Researcher: The site on this target, an SRPBCC family protein from Streptosporangiaceae, poses two problems at once. Much of it is greasy, built from valine, leucine, isoleucine and phenylalanine, yet arginines sit in and around it. A binder has to bury oil and answer positive charge on the same face. Here is the target: MGTGVETLTVTVDAQASPERVFAVLTDWPRHHEWMLLTRAWVVEGDGHSRGSRLAATTGIGPLSFLDTMDVTGWRPPDEVEVRHTGRVVRGTGRFQVLPRPGGGSRILWEEHLHLPFGVAGRIGWRVAGPLSAVFLRLSLRRLAALALRAP
And here is the starting binder, a 79-residue minibinder: EKLLKLLKKEEKEEILVFIAKMFVFGIELLKDLLSDEDNDDEIKEDIVEVVKALIILYKMAKEFFEEMEESEEDEEEEQ

Predicted starting complex, target first:
């Protein structure tokens, strides 16, 4: 049944090249420019290799989610894989950037998340799932726009 | 709801904090979606989803506080 793991998949098209999208996507300190209420930083390693450790917060002050991650796959400009290592945000994530026929990129963001709080988490996912999907889609739209404009 | 009575105090507090974080997050999402100049059907659908989630979060928070008040009242009576 997979009751402990839920999947989110979001896809957005961008006009910018895969190399450009990937560069912006993986410039972790710039995440605040395209991910709503989010700051990200490198905790260990160079941030651009398997084995690097990353952290991010999303929210406002004490009402923030902390997301700690290990980079488990690094294949520029195509994809980055992470493992979320926290209690609330736990599971695996994958960003994939594919060239589009006719130019530009297709950005895929997959999350396979373990539900926190056991049974209560399953009920909570009915809310958290749709909110997370909207958040991811909004963020990817912003990334697509940022990659086209910003150096 | 009876599920809340099965949870430890620490779990109830963590869930309350989680609900609060999700609610604030949802409000900010809604604000951002409403500020979009495009009248995109996808954006409209996203707005509806966020509003529905906020309503559910509000109801969950209300039930959570009511359960906490009942639990505290019971403990005081037993003393």
């Amino acid at each position: 049944m997979g009751t402990g793991v839920e999947t989110l998949t979001v896809t957005v098209d961008a006009q910018a090249s895969p190399e450009r999208v990937f560069a912006v996507l993986t410039d972790w300190p710039r995440h605040h420019e395209w991910m709503l209420l989010t700051r990200a930083w490198v905790v260990e390693g160079d941030g651009h290799s398997r084995g690097s450790r990353l952290a991010a917060t999303t929210g406002i002050g004490p009402l923030s989610f902390l997301d700690t991650m290990d980079v488990t796959g690094w294949r520029p400009p195509d994809e980055v894989e992470v493992r979320h290592t926290g209690r609330v945000v736990r599971g695996t994530g994958r960003f994939q950037v594919l060239p589009r026929p006719g130019g530009g990129s297709r950005i895929l963001w997959e999350e396979h998340l373990h539900l926190p709080f056991g049974v209560a988490g399953r009920i909570g996912w009915r809310v958290a799932g749709p909110l997370s999907a909207v958040f991811l889609r909004l963020s990817l739209r912003r990334l697509a726009a940022l990659a086209l404009r910003a150096p | 709801e009876k599920l809340l009575k099965l949870l430890k105090k620490e779990e109830k507090e963590e869930i309350l904090v989680f609900i609060a974080k999700m609610f604030v997050f949802g409000i900010e999402l809604l604000k951002d979606l409403l500020s979009d100049e495009d009248n995109d059907d996808e954006i409209k659908e996203d707005i509806v989803e966020v509003v529905k989630a906020l309503i559910i979060l509000y109801k969950m928070a209300k039930e959570f506080f009511e359960e906490m008040e009942e639990s505290e009242e019971d403990e005081e009576e037993e003393q």

Modeller: Both the structures and the binding effects we discuss are computed predictions; nothing here has been measured. In the starting model, two binder helices lie on the target. Helix 1 runs Phe18, Met22, Phe25 and Leu29 along the greasy surface, while its Lys21 side chain hydrogen-bonds to the target's backbone at Ser64. Helix 2 adds Val50, Ala53, Ile56 and Leu57. Acids face the target's arginines: Glu14 pairs with Arg87, Asp32 with Arg142, and Glu42 and Asp46 with Arg137 and Arg141. This design is the first incumbent, and each trial is compared with the incumbent of the moment.

Researcher: Trial 1 is Ala20Leu, on helix 1. The old alanine only grazes the target's Leu63. How is the predicted favourability of binding affected by this change?

Modeller: It is essentially unaffected, so the incumbent stays. Leu20 finds no lasting contact with the target, and the binder's Phe25 loses its touch on Leu131. The likely reason is that extra greasy bulk brings little when it has no partner.

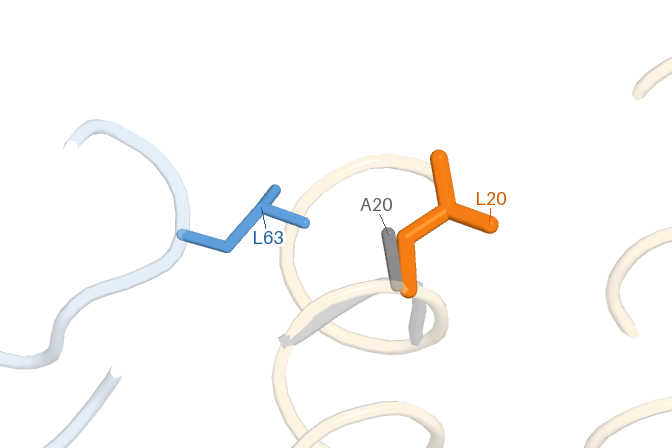
Close-up of Ala20Leu near the target's Leu63, with the old side chain gray, the new one orange and the target blue. Dashes in these pictures mark polar contacts in a single prediction; the text goes by what most predictions agree on, which may be fewer bonds.

Researcher: Trial 2 is Leu3Ile, in the loop before helix 1, where leucine rests against the target's Val119. Is predicted binding diminished in the Leu3Ile variant?

Modeller: No, it is predicted undiminished, though not improved either; the incumbent stays. Ile3 makes no steady contact, and Phe25 again loses Leu131. Perhaps the Val119 contact, at the edge of the interface, contributes little.

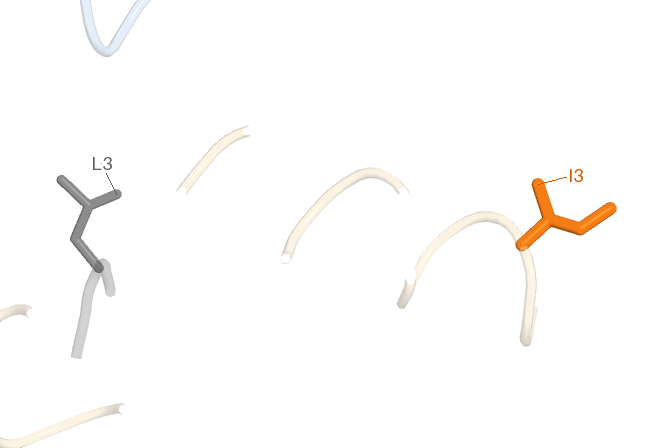
Close-up of Leu3Ile, with the old binder laid onto the new pose and no target residue close enough to be drawn.

Researcher: Trial 3 is Ile15Val, on helix 1. The isoleucine packs against the target's Phe117. Claim: this variant is a better predicted binder than the incumbent. Agree or disagree?

Modeller: Disagree; the two are predicted about equal, and the change is not kept. Val15 still meets Phe117, and the binder's Asp32 gains a contact with Leu36. Valine is slightly smaller but just as greasy, which probably explains the small effect.

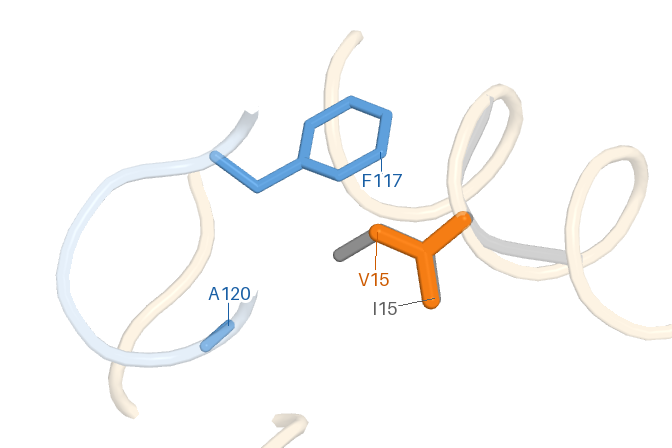
Close-up of Ile15Val beside the target's Phe117 and Ala120.

Researcher: Trial 4 joins two changes, Glu28Asp + Leu57Lys. Glu28, on helix 1, packs on the target's Leu37 and Ile60; Leu57, on helix 2, packs on Val127. How do they affect the predicted favourability of binding?

Modeller: It goes down, by a large margin, and neither change is kept. The model no longer settles on a dependable placement for the binder, so there are no new contacts to read. Lysine puts a charge where a greasy side chain met valine, a plausible cost, but the trial cannot separate it from the shortened acid at 28.

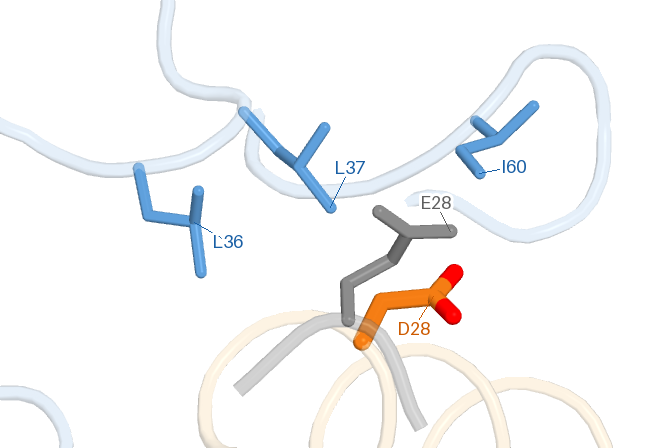
Close-up of Glu28Asp, with the variant laid onto the earlier design's pose, near the target's Leu36, Leu37 and Ile60.

Researcher: Trial 5 is Phe25His, in the middle of helix 1. The phenylalanine packs on the target's Thr58, Leu131 and Phe135. Is predicted binding diminished?

Modeller: Yes, and severely; the incumbent stays. The predicted pose is no longer reliable. Histidine keeps an aromatic ring but is smaller and much more polar, so it is probably a poor substitute against leucine and phenylalanine.

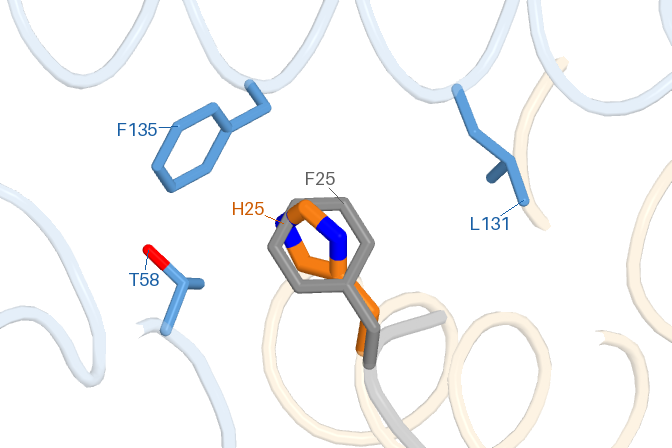
Close-up of Phe25His beside the target's Thr58, Leu131 and Phe135.

Researcher: Trial 6 is Asp32Glu, towards the end of helix 1. The aspartate packs on the target's Leu138 and forms a salt bridge with Arg142. Claim: the glutamate variant is a better predicted binder than the incumbent. Agree or disagree?

Modeller: Agree; it is predicted to bind better, and Asp32Glu is carried forward in the new incumbent. Glu32 keeps both Leu138 and the Arg142 salt bridge and adds packing on Leu36. The longer side chain likely lets one residue serve the charge and the greasy surface together.

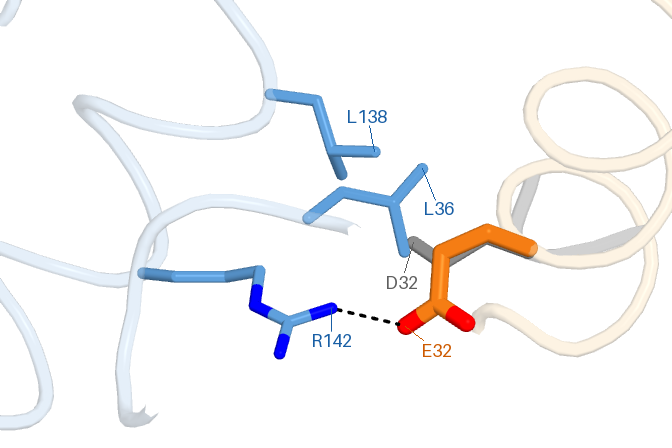
Close-up of Asp32Glu with the target's Leu36, Leu138 and Arg142.

Researcher: Trial 7 is Glu49Tyr, on helix 2. The glutamate only brushes the target's Pro130 and Val134. How is the predicted favourability of binding affected?

Modeller: It drops sharply, and the incumbent stays. No trustworthy placement comes out of the model, so contacts cannot explain the loss. One inference is that a bulky ring crowds a spot where the glutamate had been making only light contact.

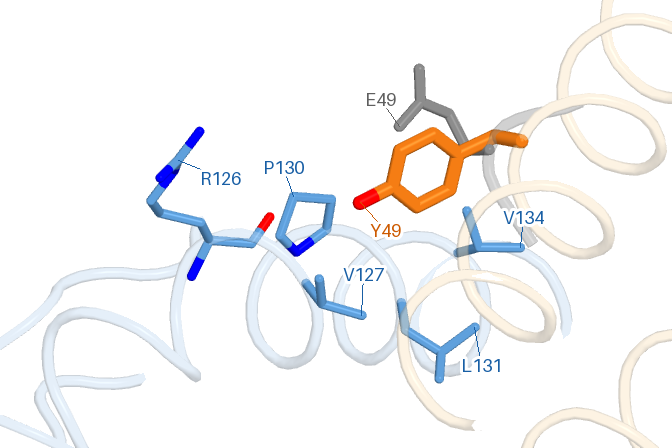
Close-up of Glu49Tyr near the target's Arg126, Val127, Pro130, Leu131 and Val134.

Researcher: Trial 8 is Ile56Met, on helix 2, where isoleucine packs on the target's Val127. Is predicted binding diminished in this variant?

Modeller: No, it is predicted to be about the same, and the change is not kept. Met56 holds Val127 and also reaches Arg126. That added contact brings no visible gain; one greasy side chain has simply replaced another.

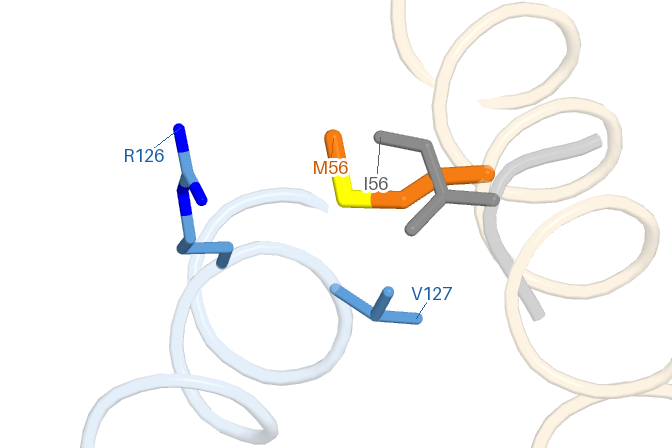
Close-up of Ile56Met beside the target's Arg126 and Val127.

Researcher: Trial 9 pairs Lys21Met + Val50Phe. Lys21, on helix 1, packs on the target's Leu63, Ser64 and Phe65, and its side chain hydrogen-bonds to the backbone of Ser64. Val50, on helix 2, packs on Leu131 and Val134. Claim: the double variant is a better predicted binder than the incumbent. Agree or disagree?

Modeller: Disagree; it is predicted to be far worse, and both changes are dropped. The binder loses any dependable pose. Methionine cannot replace lysine's hydrogen bond, and phenylalanine is much bulkier than valine. Either could be to blame, and the trial does not say which.

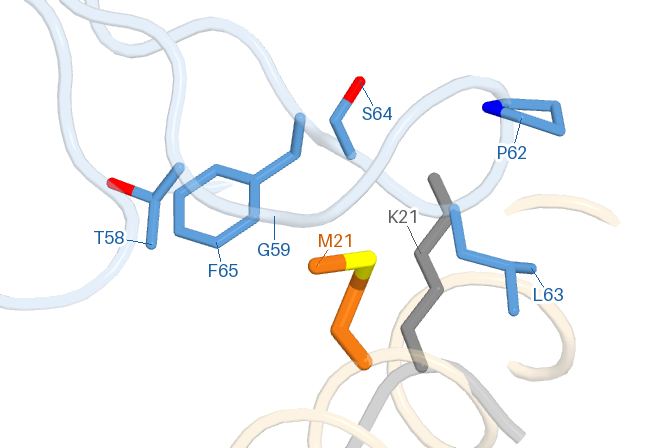
Close-up of Lys21Met near the target's Thr58, Gly59, Pro62, Leu63, Ser64 and Phe65.

Researcher: Trial 10 is Ile15Trp + Leu33Gln, both on helix 1. In the present incumbent, Ile15 has no steady contact with the target, and Leu33 barely meets Val134. How do these changes affect the predicted favourability of binding?

Modeller: They leave it about where it was, so neither is kept. Trp15 packs on Phe117 and Ala120, while Gln33 still just skims Val134. Nearby, the binder's Leu3 reaches Ile123, Leu6 reaches Val119 and Leu7 reaches Ala120. Why so many added contacts bring no predicted gain is unclear, and the paired changes cannot be judged separately.

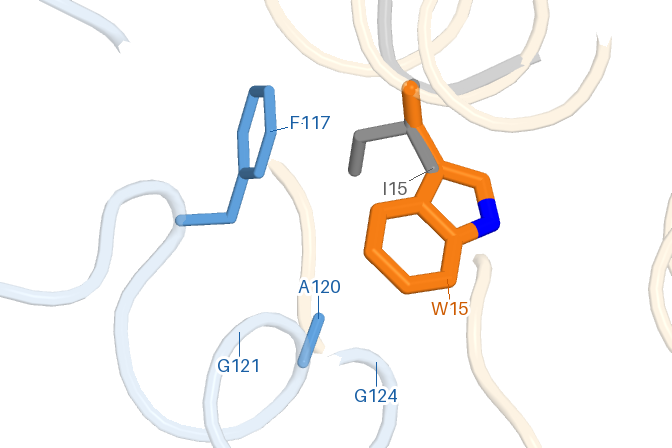
Close-up of Ile15Trp with the target's Phe117, Ala120, Gly121 and Gly124.

Researcher: Trial 11 is Ile15Met alone, again starting from an isoleucine without a steady partner. Is predicted binding diminished?

Modeller: No, it is predicted to be level with the incumbent, which stays. Met15 does pack on Phe117. As with the valine, greasy contact with that ring does not seem to be enough to move the prediction.

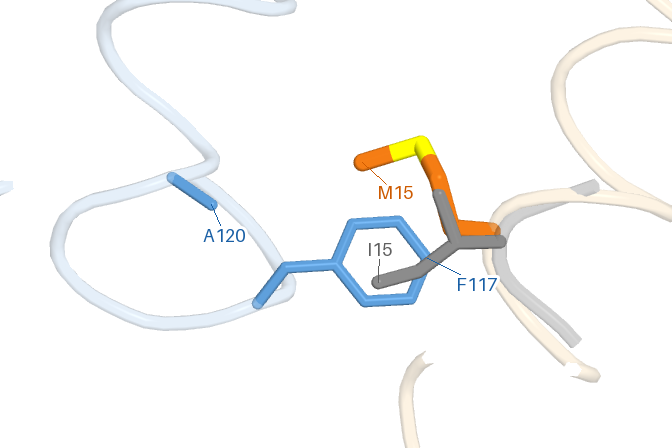
Close-up of Ile15Met beside the target's Phe117 and Ala120.

Researcher: Trial 12 is Glu32Leu. This is the glutamate carried forward earlier, which packs on the target's Leu36 and Leu138 and pairs with Arg142. Claim: the leucine variant is a better predicted binder than the incumbent. Agree or disagree?

Modeller: Disagree; it is predicted to bind worse, and Glu32 stays. Leu32 keeps only Leu36. The binder's Leu33 picks up Leu138, Asp40 forms a salt bridge with Arg141, and Ile43 packs on Arg141, where Glu42 no longer does. These gains evidently don't make up the difference. The likeliest cost is the lost negative charge opposite Arg142.

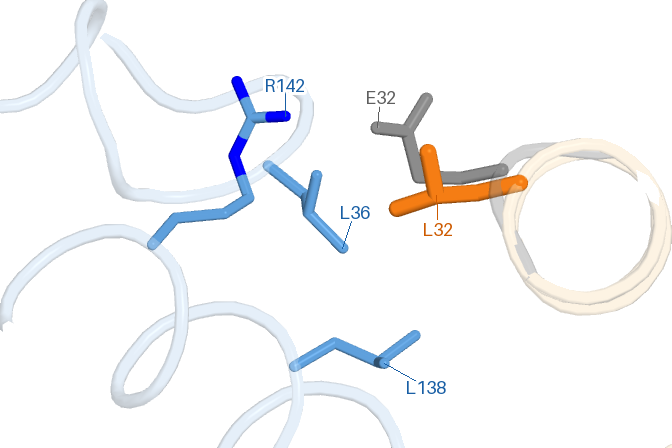
Close-up of Glu32Leu with the target's Leu36, Leu138 and Arg142.

Researcher: Trial 13 is Ile56Leu, back on helix 2, where isoleucine packs on the target's Val127. How is the predicted favourability of binding affected?

Modeller: It goes up, and Ile56Leu joins Asp32Glu in the new incumbent. Leu56 packs on Val127 and Arg126, and the binder's Leu3 regains Val119. Met56 touched the same two target residues without a gain, so those contacts alone don't explain the result. Leucine's shape may simply fit better here, but that is a guess.

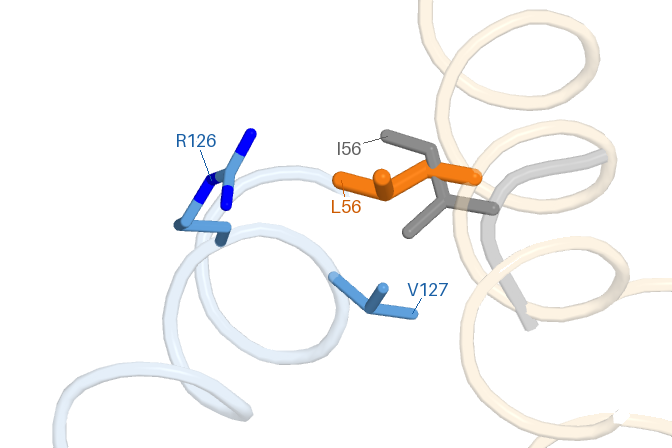
Close-up of Ile56Leu beside the target's Arg126 and Val127.

Researcher: Trial 14 is Ile15Tyr + Ala61Ser. Ile15 now packs on the target's Phe117; Ala61, on helix 2, has no steady contact. Is predicted binding diminished in this variant?

Modeller: No; it is predicted to be enhanced, and both changes are carried forward. Tyr15 packs on Phe117 and Ala120, and its side chain hydrogen-bonds to the backbone of Ala120. Ser61 still touches nothing. Elsewhere in the binder, Leu7 gains Phe117, Glu11 gains Phe117 and a salt bridge with Arg87, and Leu3 loses Val119. Tyrosine's mix of ring and polar group is the likelier source, since valine, methionine and tryptophan offered no such hydrogen bond, but the serine was never tested alone.

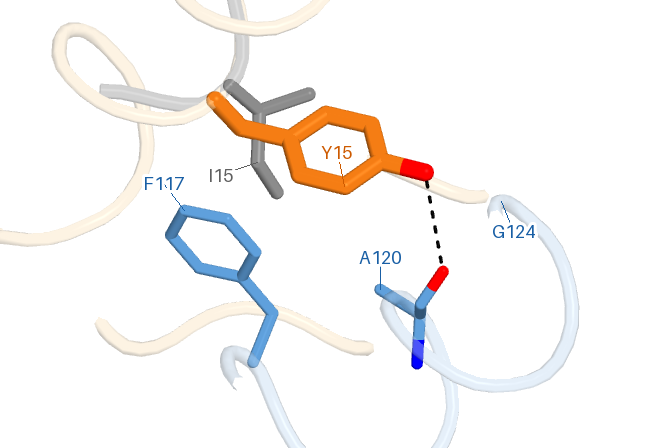
Close-up of Ile15Tyr with the target's Phe117, Ala120 and Gly124.

Researcher: Trial 15 is Glu28Ala, on helix 1. The glutamate packs on the target's Leu37 and Ile60. Claim: the alanine variant is a better predicted binder than the incumbent. Agree or disagree?

Modeller: Disagree; it is predicted about equal, and Glu28 stays. Ala28 keeps Leu37 but drops Ile60, and the binder's Glu11 loses its salt bridge with Arg87. Glu28 has no charged partner on the target, which may be why trimming it costs little.

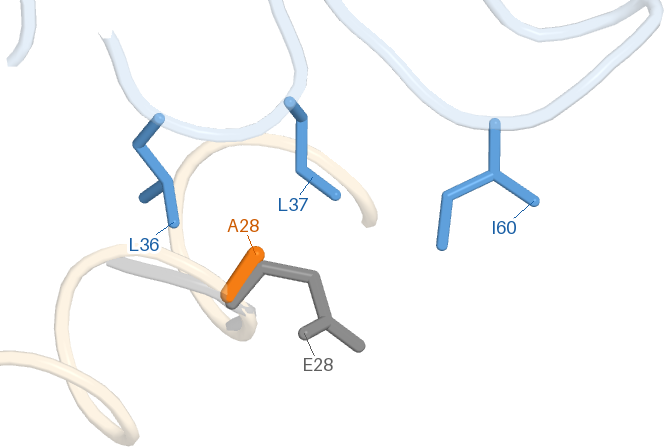
Close-up of Glu28Ala near the target's Leu36, Leu37 and Ile60.

Researcher: Trial 16 is Met22Phe, on helix 1. The methionine packs on the target's Phe65, Ala128 and Leu131. How is the predicted favourability of binding affected?

Modeller: It is broadly unaffected, so Met22 stays. Phe22 keeps Phe65 and Ala128 but loses Leu131. The binder's Glu49 gains Pro130 and Val134, while Glu11 loses its salt bridge with Arg87 and Ile43 its contact with Arg141. Gains and losses may roughly cancel.

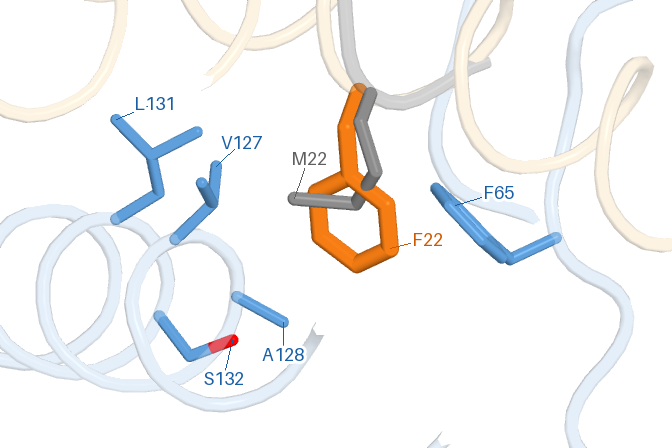
Close-up of Met22Phe with the target's Phe65, Val127, Ala128, Leu131 and Ser132.

Researcher: Trial 17 is Leu57Asn, on helix 2, where leucine packs on the target's Val127. Is predicted binding diminished?

Modeller: No, it is predicted undiminished, and with no gain the change is not kept. Asn57 still packs on Val127. A neutral polar side chain seems tolerable here, perhaps because that contact survives.

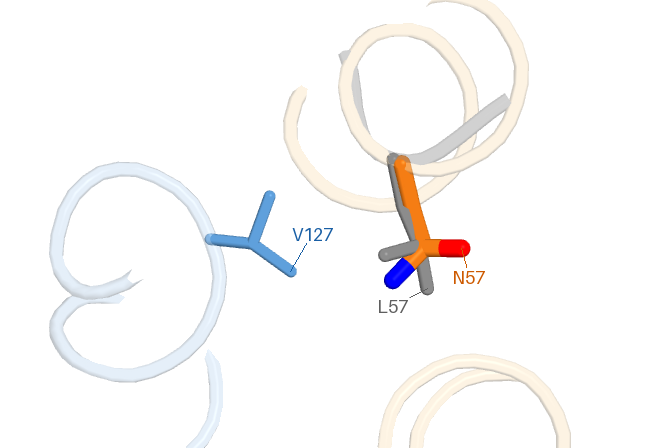
Close-up of Leu57Asn beside the target's Val127.

Researcher: Trial 18 is Glu1Phe, at the very start of the binder, where the glutamate has no steady contact. Claim: the phenylalanine variant is a better predicted binder than the incumbent. Agree or disagree?

Modeller: Disagree; it is predicted about equal, and Glu1 stays. Phe1 does pack on the target's Ile123, but one greasy contact at the chain's end probably adds little.

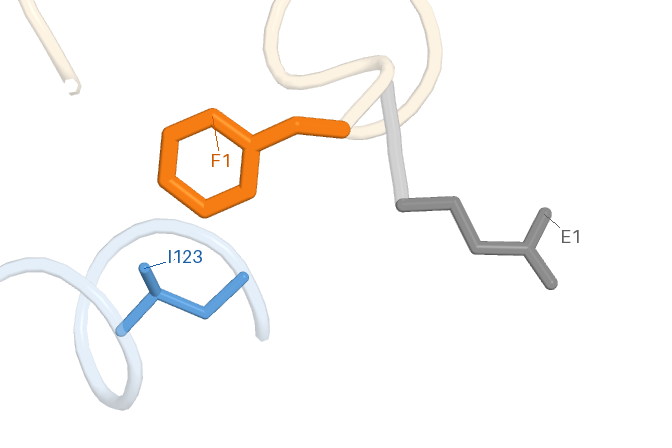
Close-up of Glu1Phe beside the target's Ile123.

Researcher: Which design stands at the end?

Modeller: The one from trial 14, carrying Ile15Tyr, Asp32Glu, Ile56Leu and Ala61Ser. It is predicted to bind far better than the start, with a confident modelled interface. Its sequence: EKLLKLLKKEEKEEYLVFIAKMFVFGIELLKELLSDEDNDDEIKEDIVEVVKALILLYKMSKEFFEEMEESEEDEEEEQ

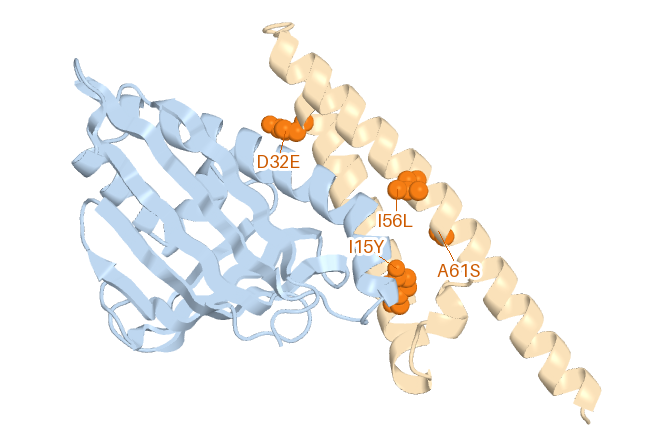
The whole final complex, with the target pale blue, the binder pale orange and the side chains that differ from the start as orange spheres.

Researcher: So what does this target want from a binder?

Modeller: The predictions favor a greasy core on helix 1, with Phe25 against Thr58, Leu131 and Phe135 the clearest case: polar histidine there is expected to be very costly. Met22 can become phenylalanine without predicted gain. On helix 2, position 56 favors leucine over isoleucine or methionine against Val127.

At position 32 they favor an acid long enough to pack on Leu36 and Leu138 while pairing with Arg142. Aspartate ranks below glutamate, and so does uncharged leucine. At position 15 they favor tyrosine, which can pack on Phe117 and hydrogen-bond to the backbone at Ala120, with the caveat that Ala61Ser came along.

Avoid a bulky aromatic at position 49. Treat Lys21Met with Val50Phe, and Glu28Asp with Leu57Lys, as combinations to avoid, without blaming either partner; alanine at 28 and asparagine at 57 each look tolerable alone. And don't expect added grease at the margins, as at positions 1 and 20, to improve the prediction by itself.